Side-chain changes in a minibinder against a rhodanese-related sulfurtransferase

The target is a rhodanese-related sulfurtransferase from Propionibacteriaceae.

Target sequence: MVPMGLRDRLINKMTPEGGISVDEALALMAKGSVMCDVRGLNEYEAGHVPGSRLVDVKALAENVMDAVYEGDPFAEPDKPILLICDTGLRSGHAVKLVEAQGMKAEFVHGGLIAWKEAGQFLLPGPPRTKR

Starting binder sequence: SKEEIIKAEEAVEEFIRDLEEVMRILREEKRRGLEKSEKEAAYNRALLRDAKDLSEFYEEILKKLRAARRRA

Predicted starting complex, target first:
């Protein structure tokens, strides 16, 4: 029999500390932060944060500027990069990849589940094309 | 150094084991009908997706660490 709380203890051990609330994420987006969805294409197309970019974690690990901004001349890399997945587990680890390259990042605590619970809607559809 | 690579390798291996254990527990809960609501079931499905994807990512990292150890 699995003891009560074992999976919760493992999840806590594996989940990076911190994360920001949905309200904090909305405030940062209003100030110019880019929201990056680190899930797969099919998940993104089924429903994503309006205005968010689909970003591959492997690409993020190789070069954050290229993965997130794609050469955008109006990029504001001094603003924190925001990261989201379904629960916060993947995006919390993606924050570490961004910070390892000397850039600011935050992840949405509770991910898209928290996003929807806060009353925010999602848009279906493919990722935006490059500029 | 080789020693740093070995320590990193061990840390990644432990993390992968933890992810696999979470996935095993969640799958067992689903199989046994222990999920108490559709909301809980949806959360568990999302957590399984996150854990699986993260495990696959770290398995690739582990391959790179093992290759680097052999060259060190």

All structures and binding effects here are computed rather than measured, so they may be mistaken.

Design 1. Does valine in place of Leu47, in the binder's second helix, help or hurt? Result: Neither, by prediction. Leucine rests against the target's Ile11 and Thr87, while the shorter valine reaches only Ile11. A smaller hydrophobic side chain seems adequate here, but brings no advantage, and the starting design remains the running best.

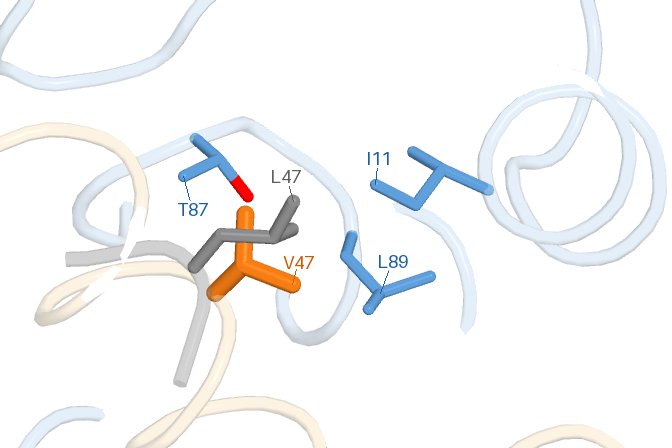
Valine in place of binder Leu47, with the old side chain gray, the new one orange, and target Ile11, Thr87 and Leu89 blue. Only one of the repeated predictions is pictured each time, with dashes for its possible hydrogen bonds; some don't hold up in repeat predictions, and the text doesn't count them.

Design 2. How does tryptophan in place of Leu54, in the binder's second helix, affect affinity? Result: Predicted affinity decreases. Leucine lies against the target's Leu89 and His93, whereas the tryptophan variant cannot be placed reliably on the target. The large indole ring may not fit the space that leucine fills, and the change is dropped.

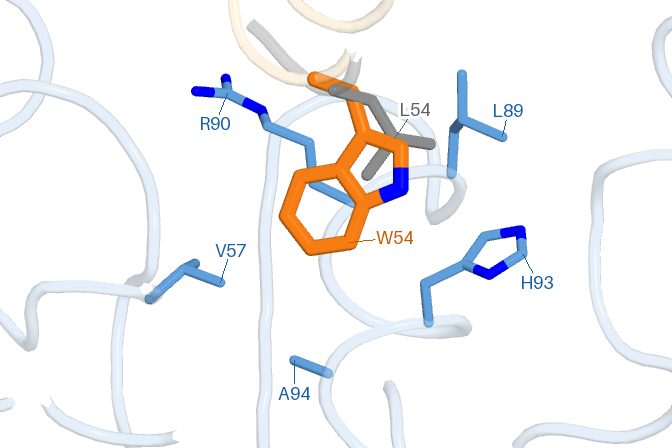
Tryptophan in place of binder Leu54, with target Leu89, Arg90 and His93.

Design 3. With leucine in place of Ile25, in its first helix, does the binder hold the target more tightly or more loosely than the running best? Result: Neither; it is predicted to bind about as well. Both isomers touch the target's Leu6 and Arg7, so branching appears to matter little. Elsewhere, binder Ala46 picks up target Ile113, and binder Asp50 picks up target Cys85 and Asp86, without evident benefit. Ile25 stays.

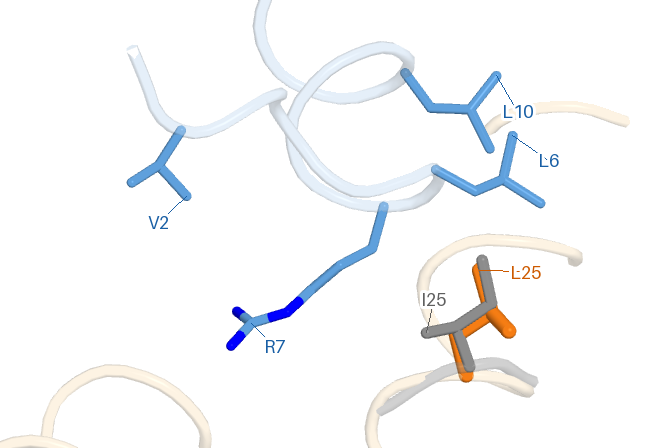
Leucine in place of binder Ile25, with target Leu6, Arg7 and Leu10.

Design 4. Does methionine in place of Glu29, in the binder's first helix, help or hurt? Result: Neither, as modelled. Glutamate forms a salt bridge with the target's Arg7, and methionine gives this up to lean on the target's Val2 and Met4. The nonpolar contact may make up for the lost charge pair. The running best keeps Glu29.

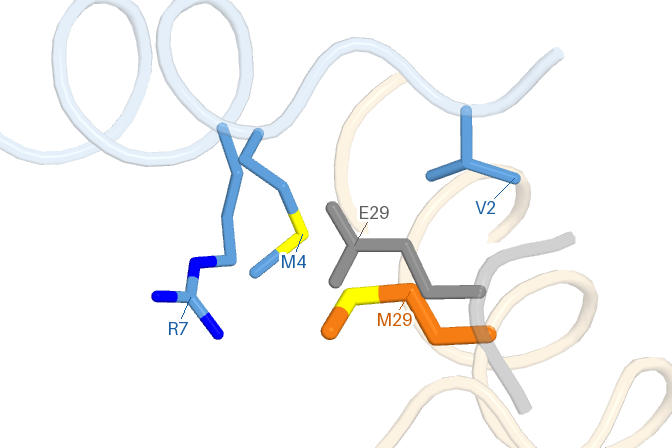
Methionine in place of binder Glu29, with target Val2, Met4 and Arg7.

Design 5. What happens to affinity with serine in place of Leu47, in the binder's second helix? Result: Computed affinity falls. Leucine meets the target's Ile11 and Thr87, but with serine no dependable bound arrangement emerges. Since valine is tolerated, serine is probably too small and polar to cover the hydrophobic side chain of Ile11. The binder keeps its leucine.

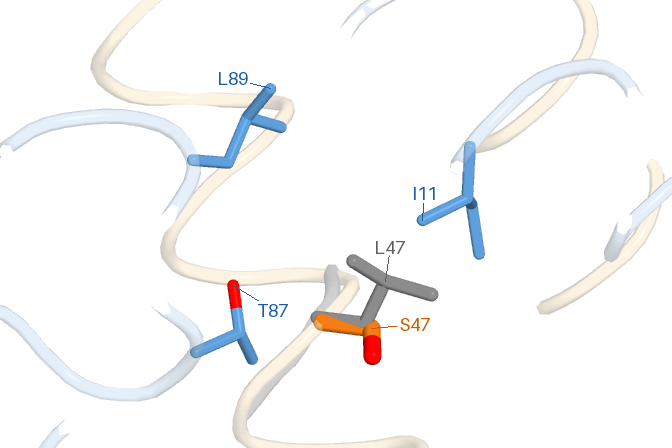
Serine in place of binder Leu47, with target Ile11, Thr87 and Leu89.

Design 6. Would you expect glutamate in place of Asn44, in the binder's second helix, to tighten or loosen binding? Result: Neither; predicted binding matches the running best. A hydrogen bond to the target's Arg7 becomes a salt bridge, and binder Leu54 gains contact with target Arg90. However, binder Lys36 now sits near Arg7, and repulsion between these positive charges could offset any gain. The change is not kept.

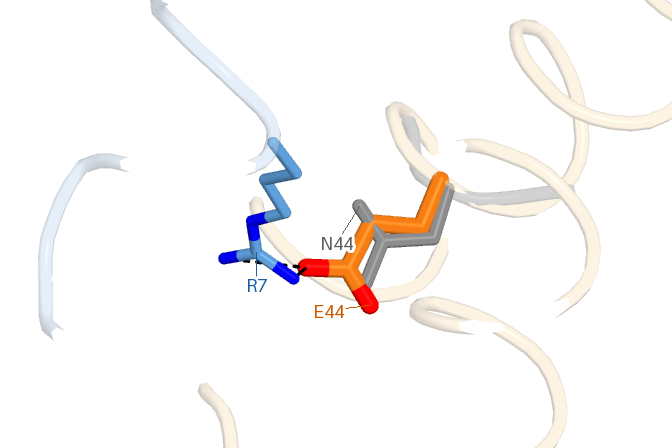
Glutamate in place of binder Asn44, with target Arg7.

Design 7. Is arginine in place of Lys7, early in the binder's first helix, a help or a hindrance? Result: Neither, in the prediction. The positive charge is conserved, and neither side chain makes lasting contact with the target. A new contact between binder Asp50 and target Cys85 makes no apparent difference, and the running best stands.

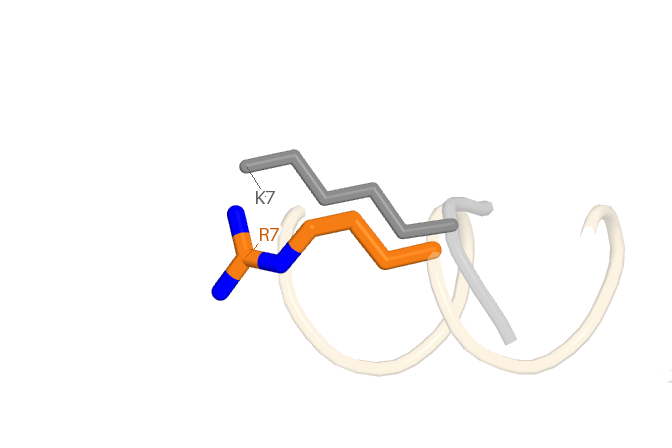
Arginine in place of binder Lys7, with no target residue close enough to draw.

Design 8. How would you judge the effect on affinity of alanine in place of Val12, in the binder's first helix? Result: No discernible effect is predicted. Neither residue steadily engages the target, which may be why trimming the side chain is harmless. Binder Asp50 gains contact with target Asp86, and binder Leu54 with target Arg90, yet the running best is not displaced.

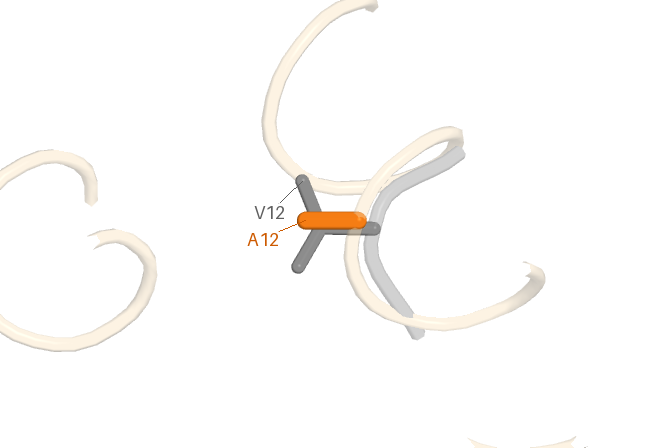
Alanine in place of binder Val12, with no target residue near enough to show.

Design 9. With histidine in place of Asp50, in its second helix, does the binder bind more tightly or more loosely? Result: Far more loosely, by prediction. Aspartate hydrogen-bonds to the target's Thr87, including its backbone, nestles against Leu89 and forms a salt bridge with Arg90, despite the like charge of target Asp86 nearby. The histidine variant has no trustworthy placement. A bulkier, mostly neutral ring presumably cannot stand in for a compact carboxylate, so Asp50 stays.

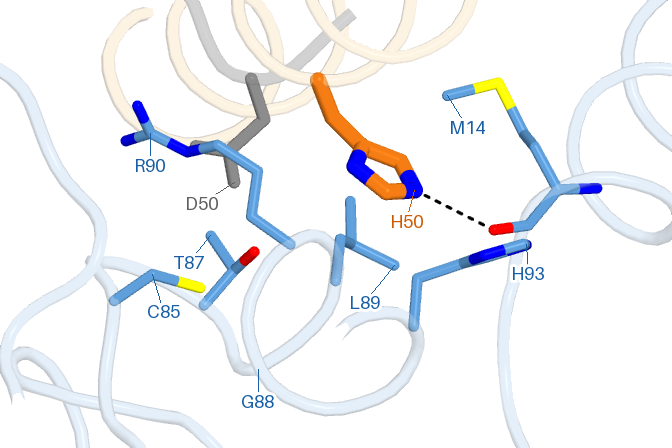
Histidine in place of binder Asp50, with target Thr87, Gly88, Leu89 and Arg90.

Design 10. Does arginine in place of Lys39, in the binder's second helix, help or hurt? Result: Neither, as computed. Each forms a salt bridge with the target's Glu117, suggesting that either positive side chain will serve. Binder Asp50 also comes into contact with target Cys85. The running best retains Lys39.

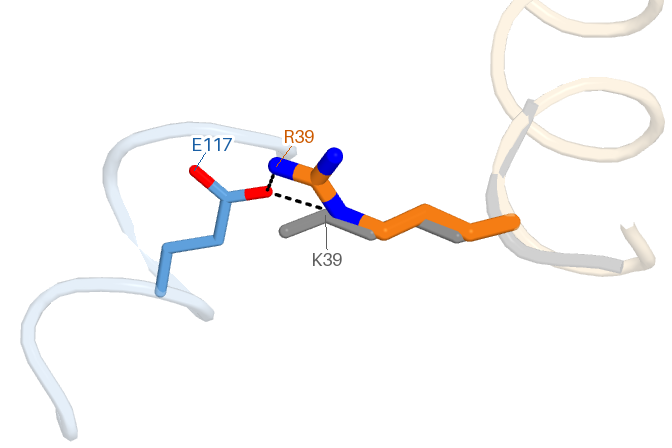
Arginine in place of binder Lys39, with target Glu117.

Design 11. What does alanine in place of Val22, in the binder's first helix, do to affinity? Result: Modelled affinity is about the same. Valine touches the target's Leu10, Ile11 and Met14, while alanine keeps only Leu10. Losing hydrophobic contact usually carries a cost, and the contacts do not explain its absence here. Val22 is retained.

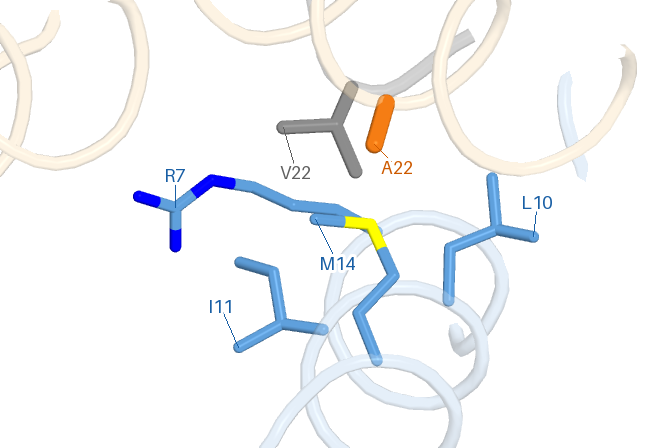
Alanine in place of binder Val22, with target Leu10, Ile11 and Met14.

Design 12. Can you say whether proline in place of Leu19, midway along the binder's first helix, makes binding tighter or looser? Result: Neither; it is expected to bind about as well. Proline keeps leucine's contact with target Met14. Binder Phe15 loses target Met14 and binder Asp18 loses target Leu10, while binder Asp50 gains target Cys85. Proline normally disrupts a helix, and these shifts do not account for the tolerance. Leu19 stays.

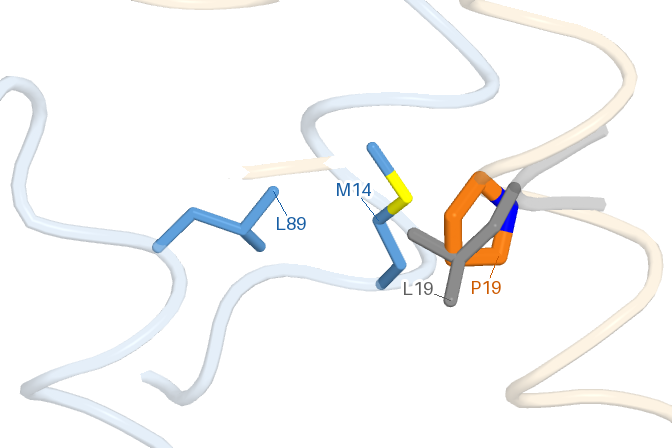
Proline in place of binder Leu19, with target Met14 and Leu89.

Design 13. Does proline in place of Lys64, late in the binder's second helix, help or hurt? Result: Neither, according to the prediction. Neither residue has a persistent partner on the target, so any distortion of the helix may fall outside the binding surface. The running best is unchanged.

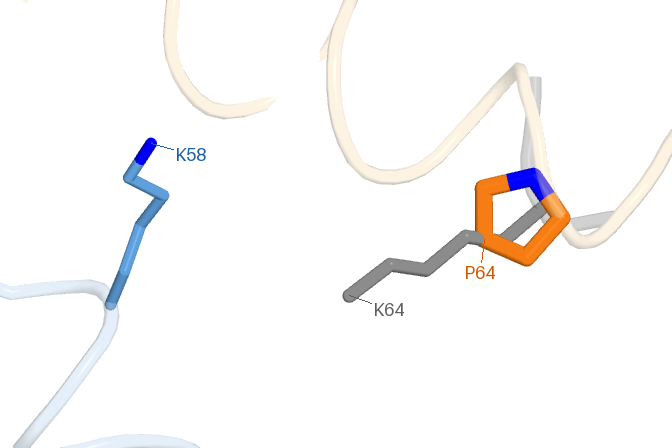
Proline in place of binder Lys64, with target Lys58.

Design 14. How does affinity respond to leucine in place of Phe15, in the binder's first helix? Result: Predicted affinity increases. Phenylalanine touches the target's Met14 and His93. Leucine keeps only His93, and binder Asp18 also loses touch with Met14. The smaller aliphatic side chain may fit more comfortably than a rigid ring, though the contacts alone do not explain the gain. This design becomes the running best, and Leu15 is carried forward.

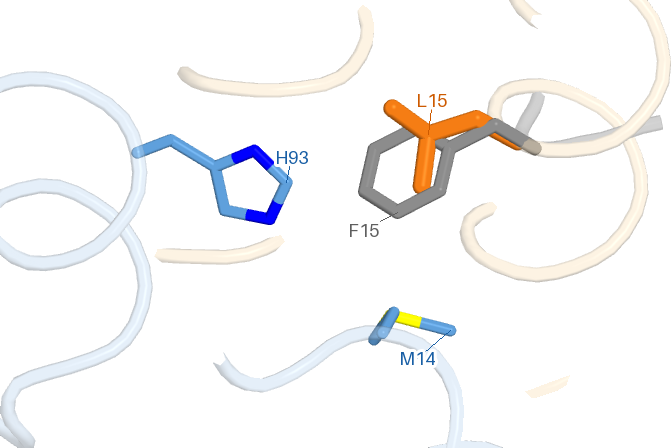
Leucine in place of binder Phe15, with target Met14 and His93.

Design 15. With methionine in place of Leu47, in its second helix, does the binder grip more tightly or more loosely than the running best? Result: More tightly, as modelled. In the running best, Leu47 touches only the target's Ile11, whereas methionine reaches Thr87 and Leu89 as well. Binder Asp18 and Val22 also regain target Met14. Taken with valine and serine, this suggests a site that needs a nonpolar side chain and rewards a long, flexible one. Met47 joins Leu15 in the running best.

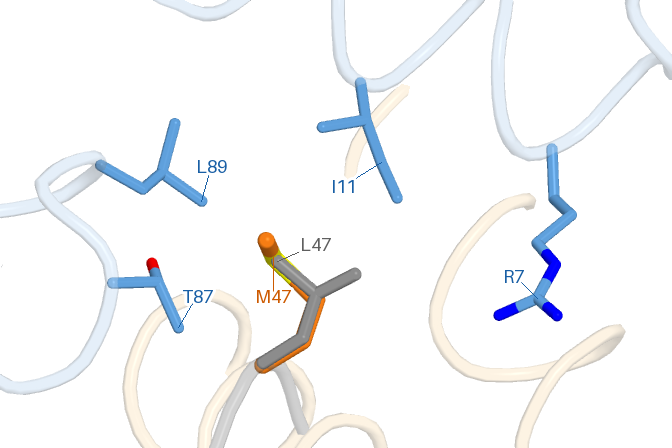
Methionine in place of binder Leu47, with target Ile11, Thr87 and Leu89.

Design 16. Does threonine in place of Ala46, in the binder's second helix, help or hurt? Result: It is predicted to hurt badly. Alanine sits against the target's Asp86, and threonine additionally touches Thr87 and Ile113. The added contact may really be crowding, with a branched side chain pressing on the target loop that binder Asp50 holds. The running best keeps Ala46.

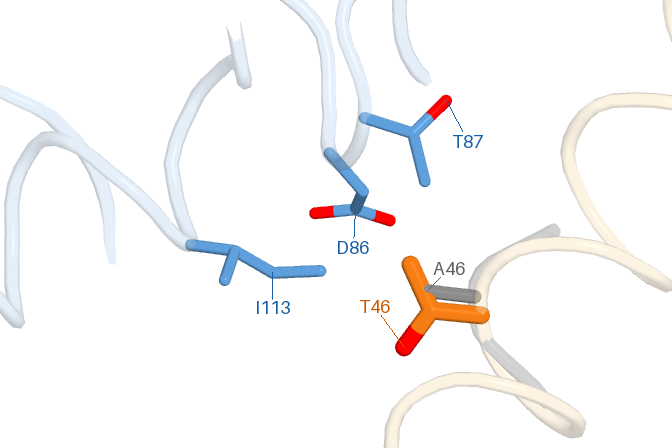
Threonine in place of binder Ala46, with target Asp86, Thr87 and Ile113.

Design 17. What is the effect on affinity of tryptophan in place of Glu29, in the binder's first helix? Result: Computed affinity decreases. The salt bridge to the target's Arg7 disappears, and tryptophan finds no stable contact in exchange. Methionine loses the same bridge but gains nonpolar partners, so the likely problem here is a loss without compensation. Glu29 stays.

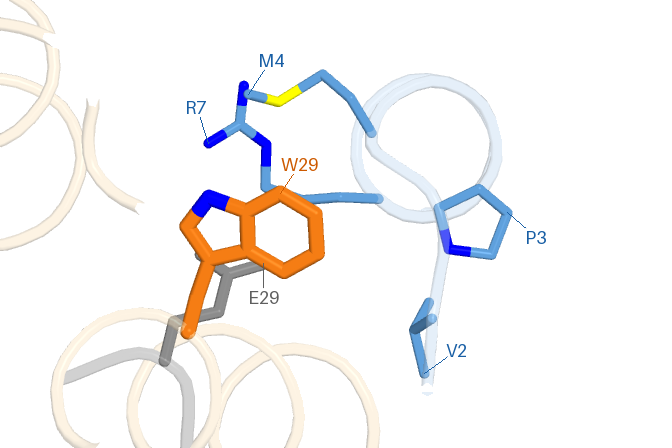
Tryptophan in place of binder Glu29, with target Val2, Met4 and Arg7.

Design 18. Would you expect tighter or looser binding with glycine in place of Asp53, in the binder's second helix? Result: Tighter than the running best, by prediction. Aspartate forms a salt bridge with the target's Arg90 but also lies near the target's negatively charged Glu43. Glycine only grazes Arg90. Meanwhile, binder Ala46 gains target Ile113, and binder Asp50 settles against target Asp86 and hydrogen-bonds to its backbone. Relieved repulsion and closer seating plausibly outweigh the lost bridge. Gly53 is carried into the new running best.

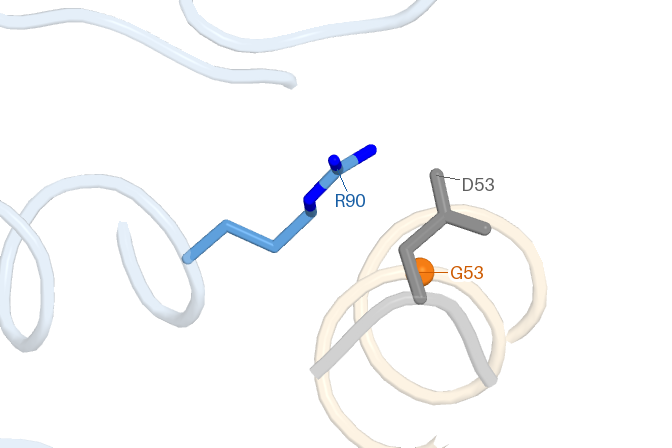
Glycine in place of binder Asp53, with target Arg90.

Design 19. Does methionine in place of Asp50, in the binder's second helix, help or hurt? Result: It hurts greatly in the prediction. Aspartate now lies along the target's Cys85, Asp86, Thr87, Leu89 and Arg90, hydrogen-bonding to the backbone of Asp86 and Thr87 and to the Thr87 side chain. The methionine variant yields no convincing complex. As with histidine, the probable cause is the loss of a small polar group matched to this loop. The change is dropped.

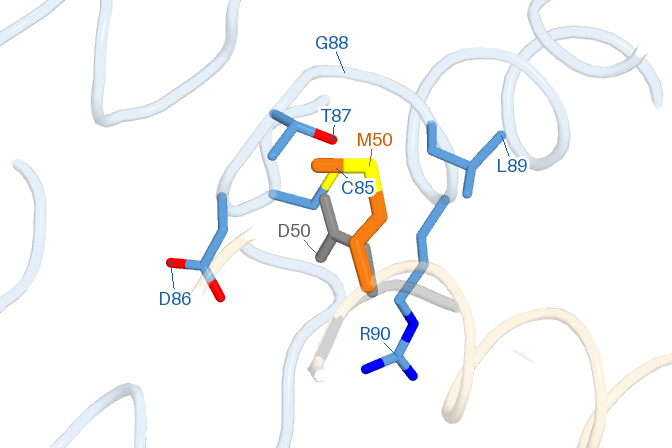
Methionine in place of binder Asp50, laid onto the earlier design's pose, with target Asp86, Thr87, Leu89 and Arg90.

The overall best is design 18, which carries leucine in place of Phe15, methionine in place of Leu47 and glycine in place of Asp53. It is predicted to bind far better than the starting design, and its interface is modelled with confidence.

Final binder sequence: SKEEIIKAEEAVEELIRDLEEVMRILREEKRRGLEKSEKEAAYNRAMLRDAKGLSEFYEEILKKLRAARRRA

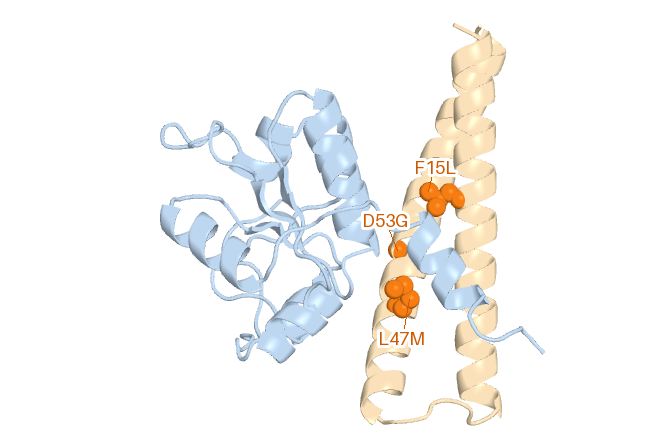
The whole final complex, with the target pale blue, the binder pale orange and the side chains that differ from the start as orange spheres.

What, then, does this target want from a binder? On the binder's second helix, the predictions favor a close fit to the target's stretch from Cys85 to Arg90. That means aspartate at position 50 to hydrogen-bond to the loop, a small alanine at 46, and glycine over aspartate at 53, near target Glu43. They also favor nonpolar side chains alongside: methionine at 47 to span target Ile11, Thr87 and Leu89, and leucine at 54 against target Leu89 and His93.

On the binder's first helix, the predictions favor leucine over phenylalanine at 15, which meets target Met14 and His93 in the final complex. Binder positions 19, 22 and 25 cover the target helix from Leu6 to Met14 and tolerate the nonpolar replacements tried. Complementary charges complete the modelled interface, with binder Glu14 and Asp18 facing target Lys13, binder Glu29 and Glu40 facing target Arg7, binder Lys39 facing target Glu117, and binder Arg49 facing target Glu43 and Asp86. The binder's aromatic Tyr43, Phe57 and Tyr58 also make contact, though their importance is untested.

Above all, the predictions argue against histidine or methionine at binder position 50 and threonine at 46. They also disfavor a small polar serine at 47 and a bulky tryptophan at 29 or 54.